The target is hypoxanthine phosphoribosyltransferase from Rikenellaceae, an enzyme of purine salvage.

Target sequence: MAENIERIKLLDRKFKTMIPADEIDKAVQRVADQLNERYEGKTPIFLGVLSGAFLFLSDLVRKTKFDCRLAFVKISSYEGTQSTGQVKQHLGIDFDIEGKDIIIVEDIVETGHSMNYLLDYLKERKPASISICTLFFKPEKFLYEYNIDYVAMPIGNEFIVGYGLDYNQIGRNLKDIYVLDED

The binder is a 122-residue nanobody, numbered sequentially rather than by an antibody scheme.

Starting sequence: EVQLVESGGGLVQPGRSLTLSCAASGFTVSDYMVGWYRQAPGKQRELVALIHDNYTVYADSVKGRFTISRDNAKNSIYLQMNSLRPEDTALYYCAKFLQPDDDDLYDGKIYWGQGTQVTVSS

Predicted structure:
Amino acid sequence: MAENIERIKLLDRKFKTMIPADEIDKAVQRVADQLNERYEGKTPIFLGVLSGAFLFLSDLVRKTKFDCRLAFVKISSYEGTQSTGQVKQHLGIDFDIEGKDIIIVEDIVETGHSMNYLLDYLKERKPASISICTLFFKPEKFLYEYNIDYVAMPIGNEFIVGYGLDYNQIGRNLKDIYVLDED
Amino acid sequence: EVQLVESGGGLVQPGRSLTLSCAASGFTVSDYMVGWYRQAPGKQRELVALIHDNYTVYADSVKGRFTISRDNAKNSIYLQMNSLRPEDTALYYCAKFLQPDDDDLYDGKIYWGQGTQVTVSS
Repeated sequence: MAENIERIKLLDRKFKTMIPADEIDKAVQRVADQLNERYEGKTPIFLGVLSGAFLFLSDLVRKTKFDCRLAFVKISSYEGTQSTGQVKQHLGIDFDIEGKDIIIVEDIVETGHSMNYLLDYLKERKPASISICTLFFKPEKFLYEYNIDYVAMPIGNEFIVGYGLDYNQIGRNLKDIYVLDED
Repeated sequence: EVQLVESGGGLVQPGRSLTLSCAASGFTVSDYMVGWYRQAPGKQRELVALIHDNYTVYADSVKGRFTISRDNAKNSIYLQMNSLRPEDTALYYCAKFLQPDDDDLYDGKIYWGQGTQVTVSS
């Protein structure tokens, strides 16, 4: 029986089905089960990294069985001919995180540069713990040795969209994960 | 108490095959993301293959030639290396990703075995 592959076009590029929505849901449930065990009786802060993680975070927290808080961060670096040193902007951390359990939620960890920056920033605020939870992990691209505590799905070097991941801001709303299908 | 013991390395001719083994103790391999990395002299450690749940991931340079597998009864992982090339020469490490509930909060590290040397030369 042939695979059920759907092909779509986003802007100027073609994609095909890689991971259907029901497989994504099973993977998210497995991560939630691990979190439910680890954080039983605790009240961690889920720190969602905008924008790609929003669907993963939404589905993940609704599968948890512990009290939690939500916060969001968006790391932007302004790089131009006139950078005045305003390089870090963190949207949404209004909480004092000292002594708190933090769960960083990402859509994908590739090189690990942005996550390393976020880890250093959070460590300075003396949380009780920091865990990294990512939907996707590209181990071949990864340049660091810090632990990725929860990985729903490791993948290769594929360029993917859907379920929060985008191509030029488009495709985040797709229910399945699609991979670039270039000739 | 966690131990990863690699074996099966050696000197082989190009085009030949070799199987590496990693015996794990102190944890159940099926509960963790585990795999193989390698490091050639003067280079950074790089991924070879990884297994997590039902997913396997291979570095592009070894796809189609190497196969990772897991034997849960023996609590071991294996790397079948076929069509070996001189550029596969490296110290091969078994690796285990830590679970989040250990004492190492945000400096958690991938746990590495001692490595087994693979040398591919004529």

The site consists mostly of target loops, where F137, P139, V151, M153 and P154 offer a hydrophobic surface and R30, K123 and E145 offer charges. The nanobody's CDR2 lies over target P154, while CDR3 reaches toward N147 and S129. All structures and outcomes here are computed rather than measured, so read each binding effect as a prediction.

With D107E+G108P in CDR3, the binder is predicted to bind worse than the start. Binder D107 had a salt bridge to target K123, and G108 a backbone hydrogen bond to N147. The candidate has no reliable pose, but proline lacks an amide hydrogen and restricts the backbone, which may contribute. The start remains the current lead.

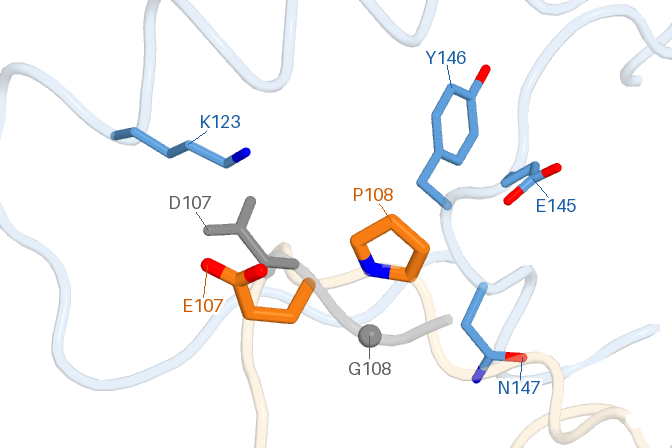
D107E+G108P is overlaid on the earlier pose, with old side chains gray, new ones orange, and target K123, E145, Y146 and N147 blue. Here and below, any dashes link polar atoms that lie close in one sampled model; only those that persist from model to model count as bonds in the text.

Versus the current lead, D53F+L105A is expected to be the stronger binder. In CDR2, position 53 trades a salt bridge with target R30 for packing against it, a pairing that can suit an aromatic ring and arginine's flat charged group. In CDR3, the smaller A105 still touches target S129. Neither mutation can be credited alone, and both carry forward.

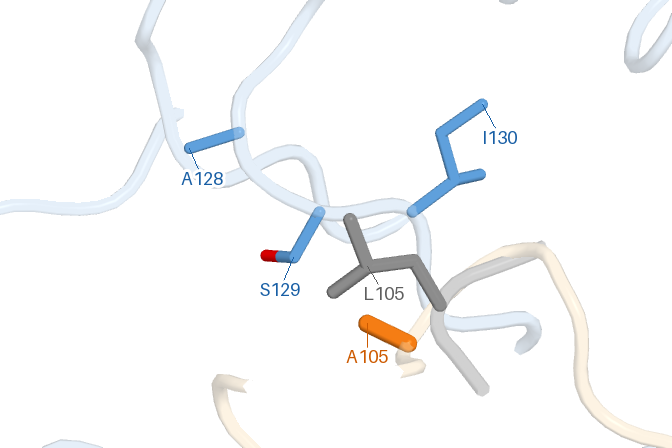
L105A is shown beside target A128, S129 and I130.

The D31F+Y106W candidate is a far weaker predicted hit than the current lead. D31 in CDR1 only grazed target Q34, while Y106 in CDR3 rested against K123 and I130. Either larger ring might be hard to accommodate, but no dependable pose shows which. Both are dropped.

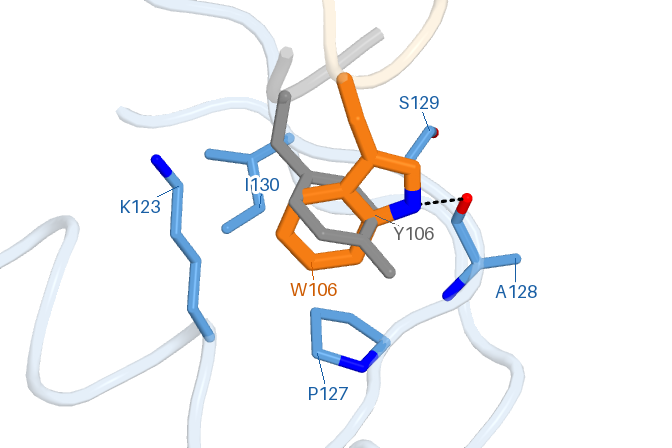
Y106W is shown with target K123, P127 and I130.

Set G108Y against the current lead, and the modeled binding is weaker. This CDR3 glycine now only brushes target Y146 and N147, whereas tyrosine packs against N147 and makes a backbone hydrogen bond with it. The added contacts do not explain the result, and glycine stays.

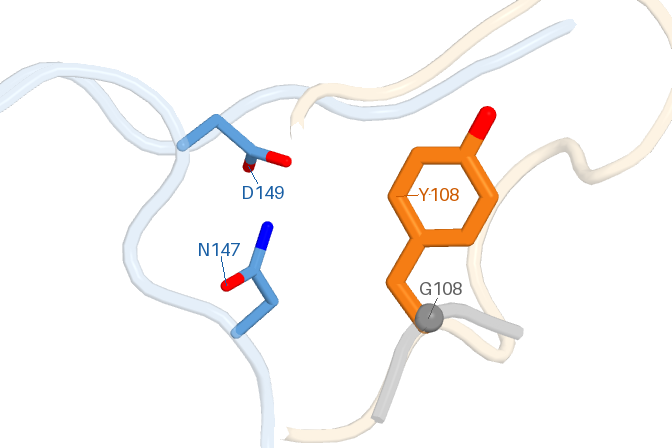
G108Y is shown near target N147 and D149.

With D104F in CDR3, the binder is predicted to bind better. Neither residue holds a steady target contact, and binder A105 loses its packing against S129, so the contacts offer no explanation. Removing a charge from a very acidic loop may help. This becomes the current lead.

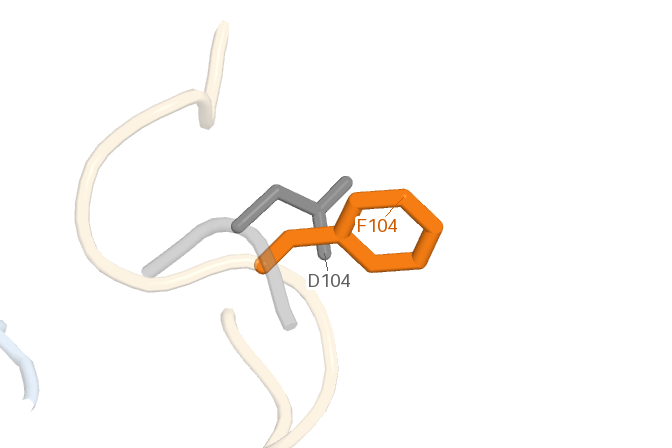
D104F is shown with no target residue close enough to draw.

Compared with that lead, L50W+Q99L is expected to be much the weaker binder. L50 in CDR2 sat against target P139, and Q99 in CDR3 scarcely reached D149. No convincing pose emerges. Tryptophan may crowd P139, though its effect is not isolated, and the pair is discarded.

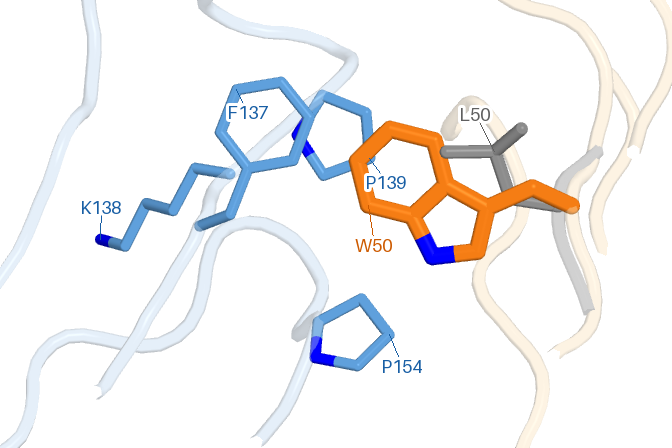
L50W is overlaid on the earlier pose near target F137, P139 and P154.

The Y55R+D102S candidate is a stronger predicted hit. In CDR2, Y55 hydrogen-bonded to target E23 and R30. Arginine forms a salt bridge with E23 and bonds to the P154 backbone, while still packing against M153 and P154. In CDR3, S102 gives up salt bridges to target R38 and K42.

The loop appears to resettle: binder D103 and A105 gain backbone bonds to target I130 and N147, respectively, and A105 packs against I132, while binder Y106 loses touch with P127 and G108 loses a bond to N147. The new pairing may outweigh these losses. Both mutations are kept.

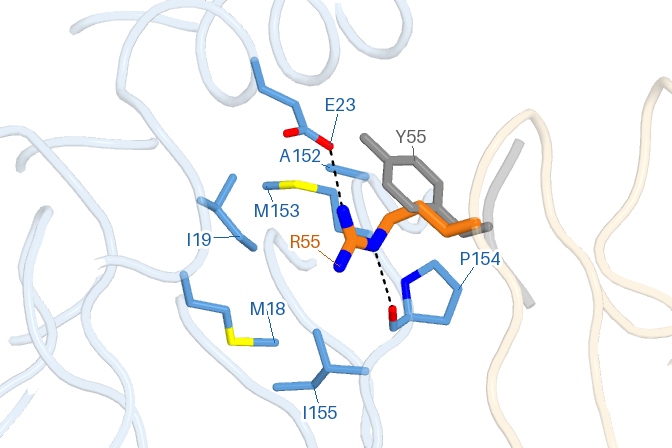
Y55R is shown with target E23, M153 and P154.

Set V57Y against the current lead, and the modeled binding is far weaker. This CDR2 valine nestled among target P139, P154 and I155. Tyrosine yields no trustworthy pose, suggesting too little room for its ring, so valine stays.

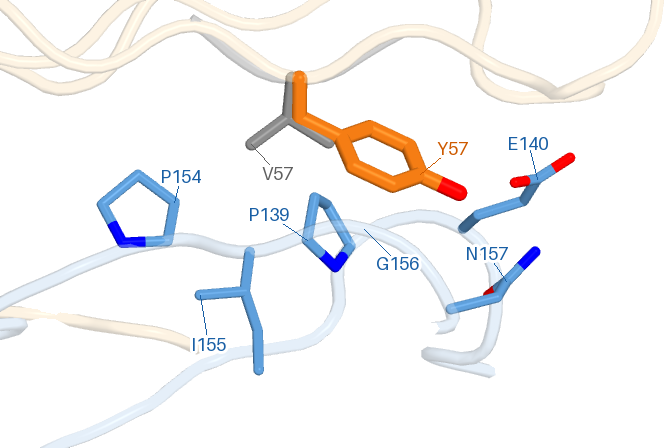
V57Y is overlaid on the earlier pose among target P139, P154 and I155.

With K109L in CDR3, the binder is predicted to bind far worse. Lysine only skimmed target E145, yet the candidate lacks a reliable pose. Such slight contact does not explain the loss, although attraction between the opposite charges may matter. Lysine is retained.

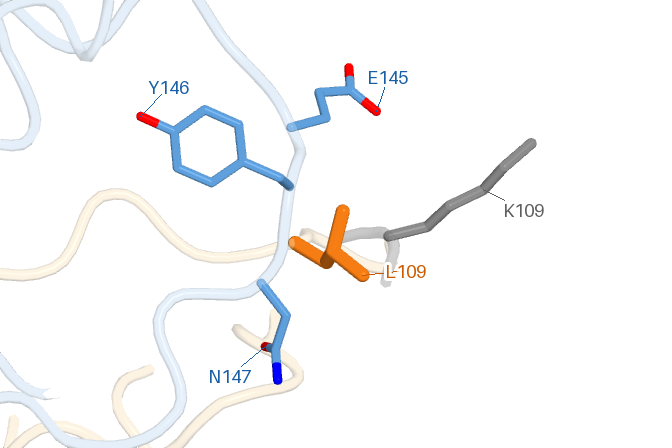
K109L is overlaid on the earlier pose beside target E145, Y146 and N147.

Versus the current lead, Q99D is expected to be the stronger binder. This CDR3 position keeps its backbone hydrogen bond to target N147 but stops packing against it, and binder L98 loses its own bond to N147. The contacts leave the gain unexplained. D99 carries forward.

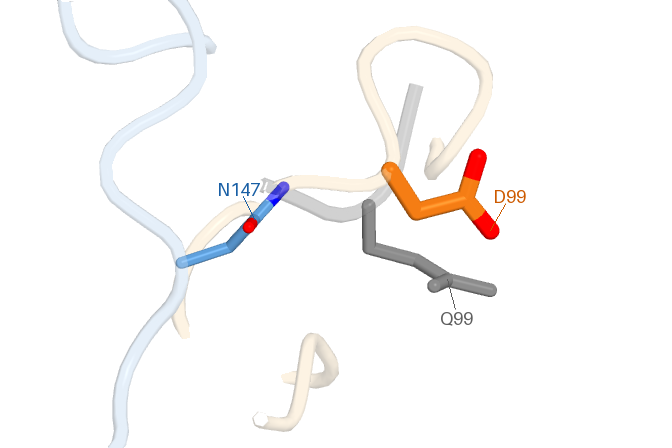
Q99D is shown next to target N147.

The F104L candidate is a far weaker predicted hit. Although it arrived without steady contacts, binder F104 by now lies along target P127, A128, S129 and I130. Leucine gives no dependable pose, suggesting that this stretch favors a broad, flat ring over hydrophobicity alone. F104 stays.

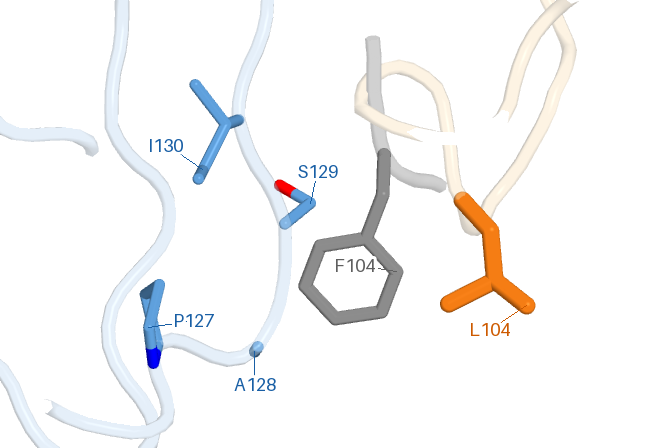
F104L is shown with target P127, A128, S129 and I130.

Set P100Y+D103V against the current lead, and the modeled binding is about the same. In CDR3, Y100 exchanges a backbone bond to target R38 for a hydrogen bond to Q34, and packs against D149 as well as Y150. V103 adds contact with target S129 and preserves the bond to I130, which uses only backbone atoms. Neither is adopted.

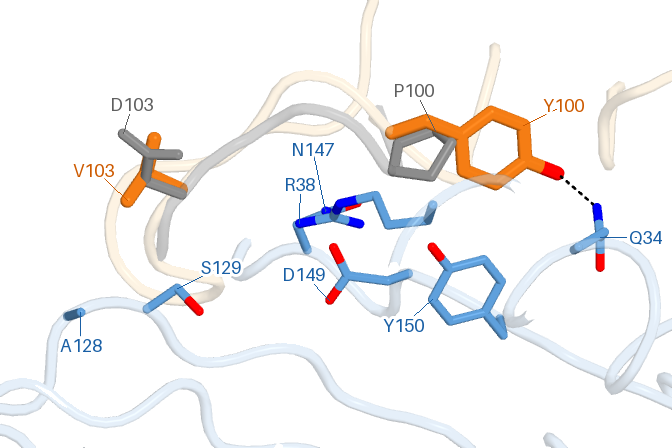
P100Y+D103V is shown with target Q34, R38, S129, D149 and Y150.

With L50F+D99T+P100I, the binder is predicted to bind far worse. Binder L50 touched target P139, D99 bonded to N147, and P100 met R38 and Y150. No credible pose remains. A ring at position 50 again accompanies a large loss, but the CDR3 mutations could also be responsible. All are dropped.

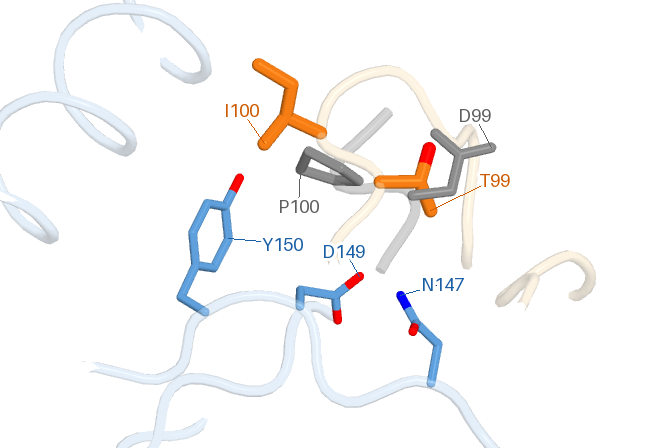
D99T+P100I is shown near target N147, D149 and Y150.

Versus the current lead, A105R is expected to be much the weaker binder. This CDR3 alanine made backbone bonds to target I130 and N147 while packing against I132 and N147. Arginine produces no reliable pose, probably because its long, charged side chain prevents so close an approach. Alanine stays.

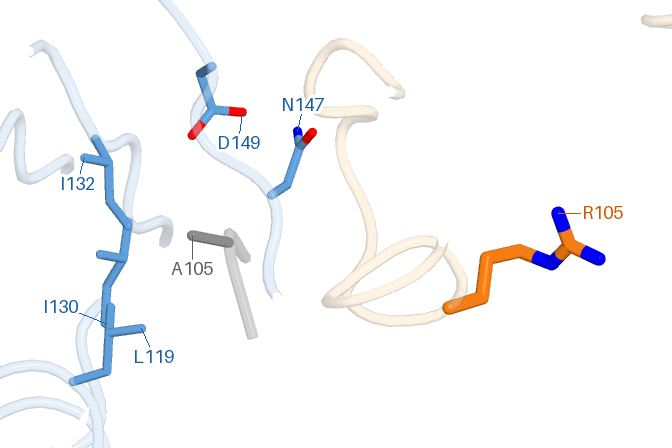
A105R is overlaid on the earlier pose among target I130, I132 and N147.

The M33W+D103Q+F104I candidate is a far weaker predicted hit. M33 in CDR1 lay against target F137, V151 and P154, while binder D103 and F104 held the stretch around I130. With no convincing pose, crowding at position 33 and loss of the ring at 104 are both plausible causes, the latter echoing F104L. The lead is unchanged.

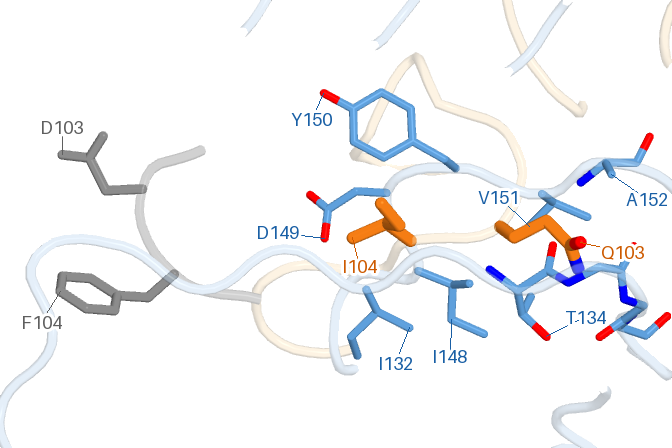
D103Q+F104I is overlaid on the earlier pose, with target I132, F137 and V151 among the residues drawn.

Set F97I against the current lead, and the modeled binding is far weaker. This CDR3 ring packed against target F137, whereas isoleucine merely grazes N147. Framework D60 also loses its hydrogen bond to target N157. The aromatic pairing appears important, and F97 stays.

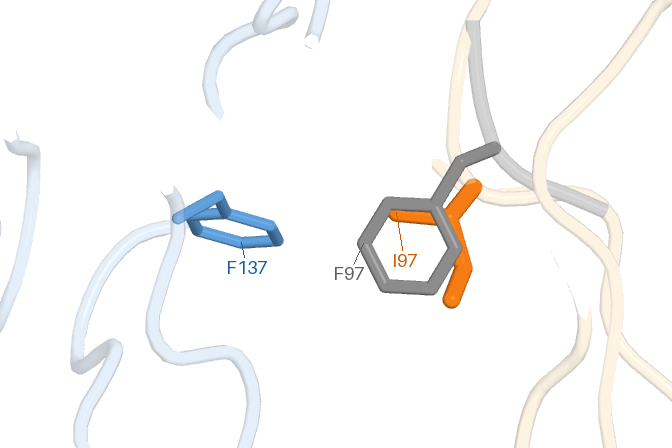
F97I is shown beside target F137.

With H52W+R55I+L98N, the binder is predicted to bind better. In CDR2, W52 preserves histidine's bond to the target V151 backbone and its packing against P154, consistent with both rings offering an NH donor. I55 gives up the E23 salt bridge and P154 hydrogen bond but still covers the nonpolar M153 and P154.

In CDR3, N98 replaces leucine's contact with target D149 by packing against N147 and bonding to the I148 backbone, something leucine's side chain cannot do. Binder K109 also gains a backbone bond to target E145. The mutations are kept together, their separate contributions unknown.

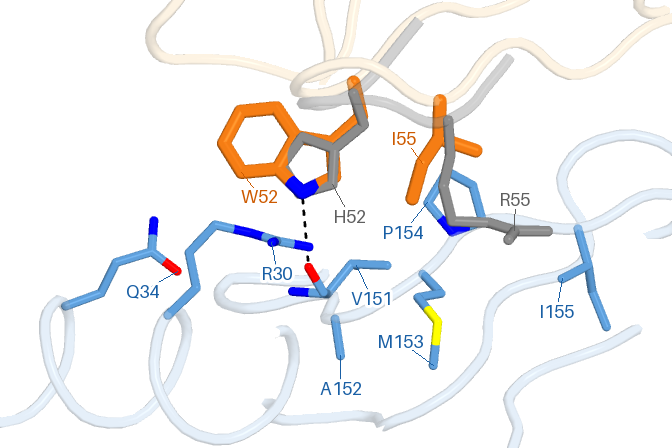
H52W+R55I is shown with target V151, M153 and P154.

Versus the current lead, Y58H+D103N is expected to be about an equally good binder. Position 58 in CDR2 only brushes target E140 either way, and N103 in CDR3 maintains the backbone bond to I130. The unchanged contacts fit the outcome, and the lead stands.

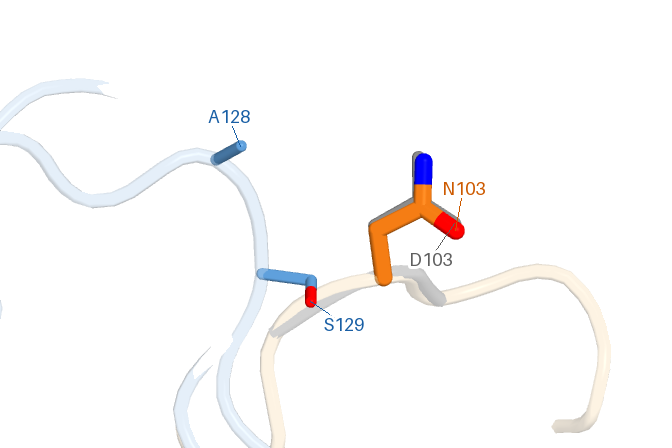
D103N is shown near target A128 and S129.

The best design overall carries H52W+D53F+Y55I+L98N+Q99D+D102S+D104F+L105A. It has a confidently modeled interface and is predicted to bind far better than the start.

Final sequence: EVQLVESGGGLVQPGRSLTLSCAASGFTVSDYMVGWYRQAPGKQRELVALIWFNITVYADSVKGRFTISRDNAKNSIYLQMNSLRPEDTALYYCAKFNDPDSDFAYDGKIYWGQGTQVTVSS

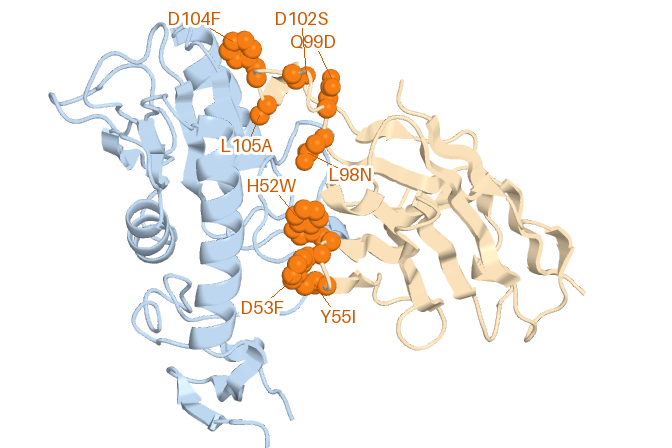
The final complex shows the target in pale blue and the binder in pale orange, with side chains that differ from the start as orange spheres.

For this target, the predictions favor a closely fitted hydrophobic center. Binder F97 supplies an aromatic partner for target F137 and F142, and compact V57 fits among P139, P154 and I155. Binder M33 and L50 complete this surface, and rings there fare poorly, though only tested alongside other mutations. Favored combinations also place binder W52 and I55 over target P154, and F53 against R30.

Along CDR3, the predictions favor a ring at 104 over target P127 through I130, a small residue at 105 beside I132, and hydrogen bonds to the target backbone at I130, E145, N147 and I148. Position 103 accepts several side chains, and salt bridges from 53, 55 and 102 can be traded away within improved combinations. They favor keeping G108, K109 and D99, and avoiding bulk at 57, a long charged side chain at 105, and aliphatic replacements for the rings at 97 and 104.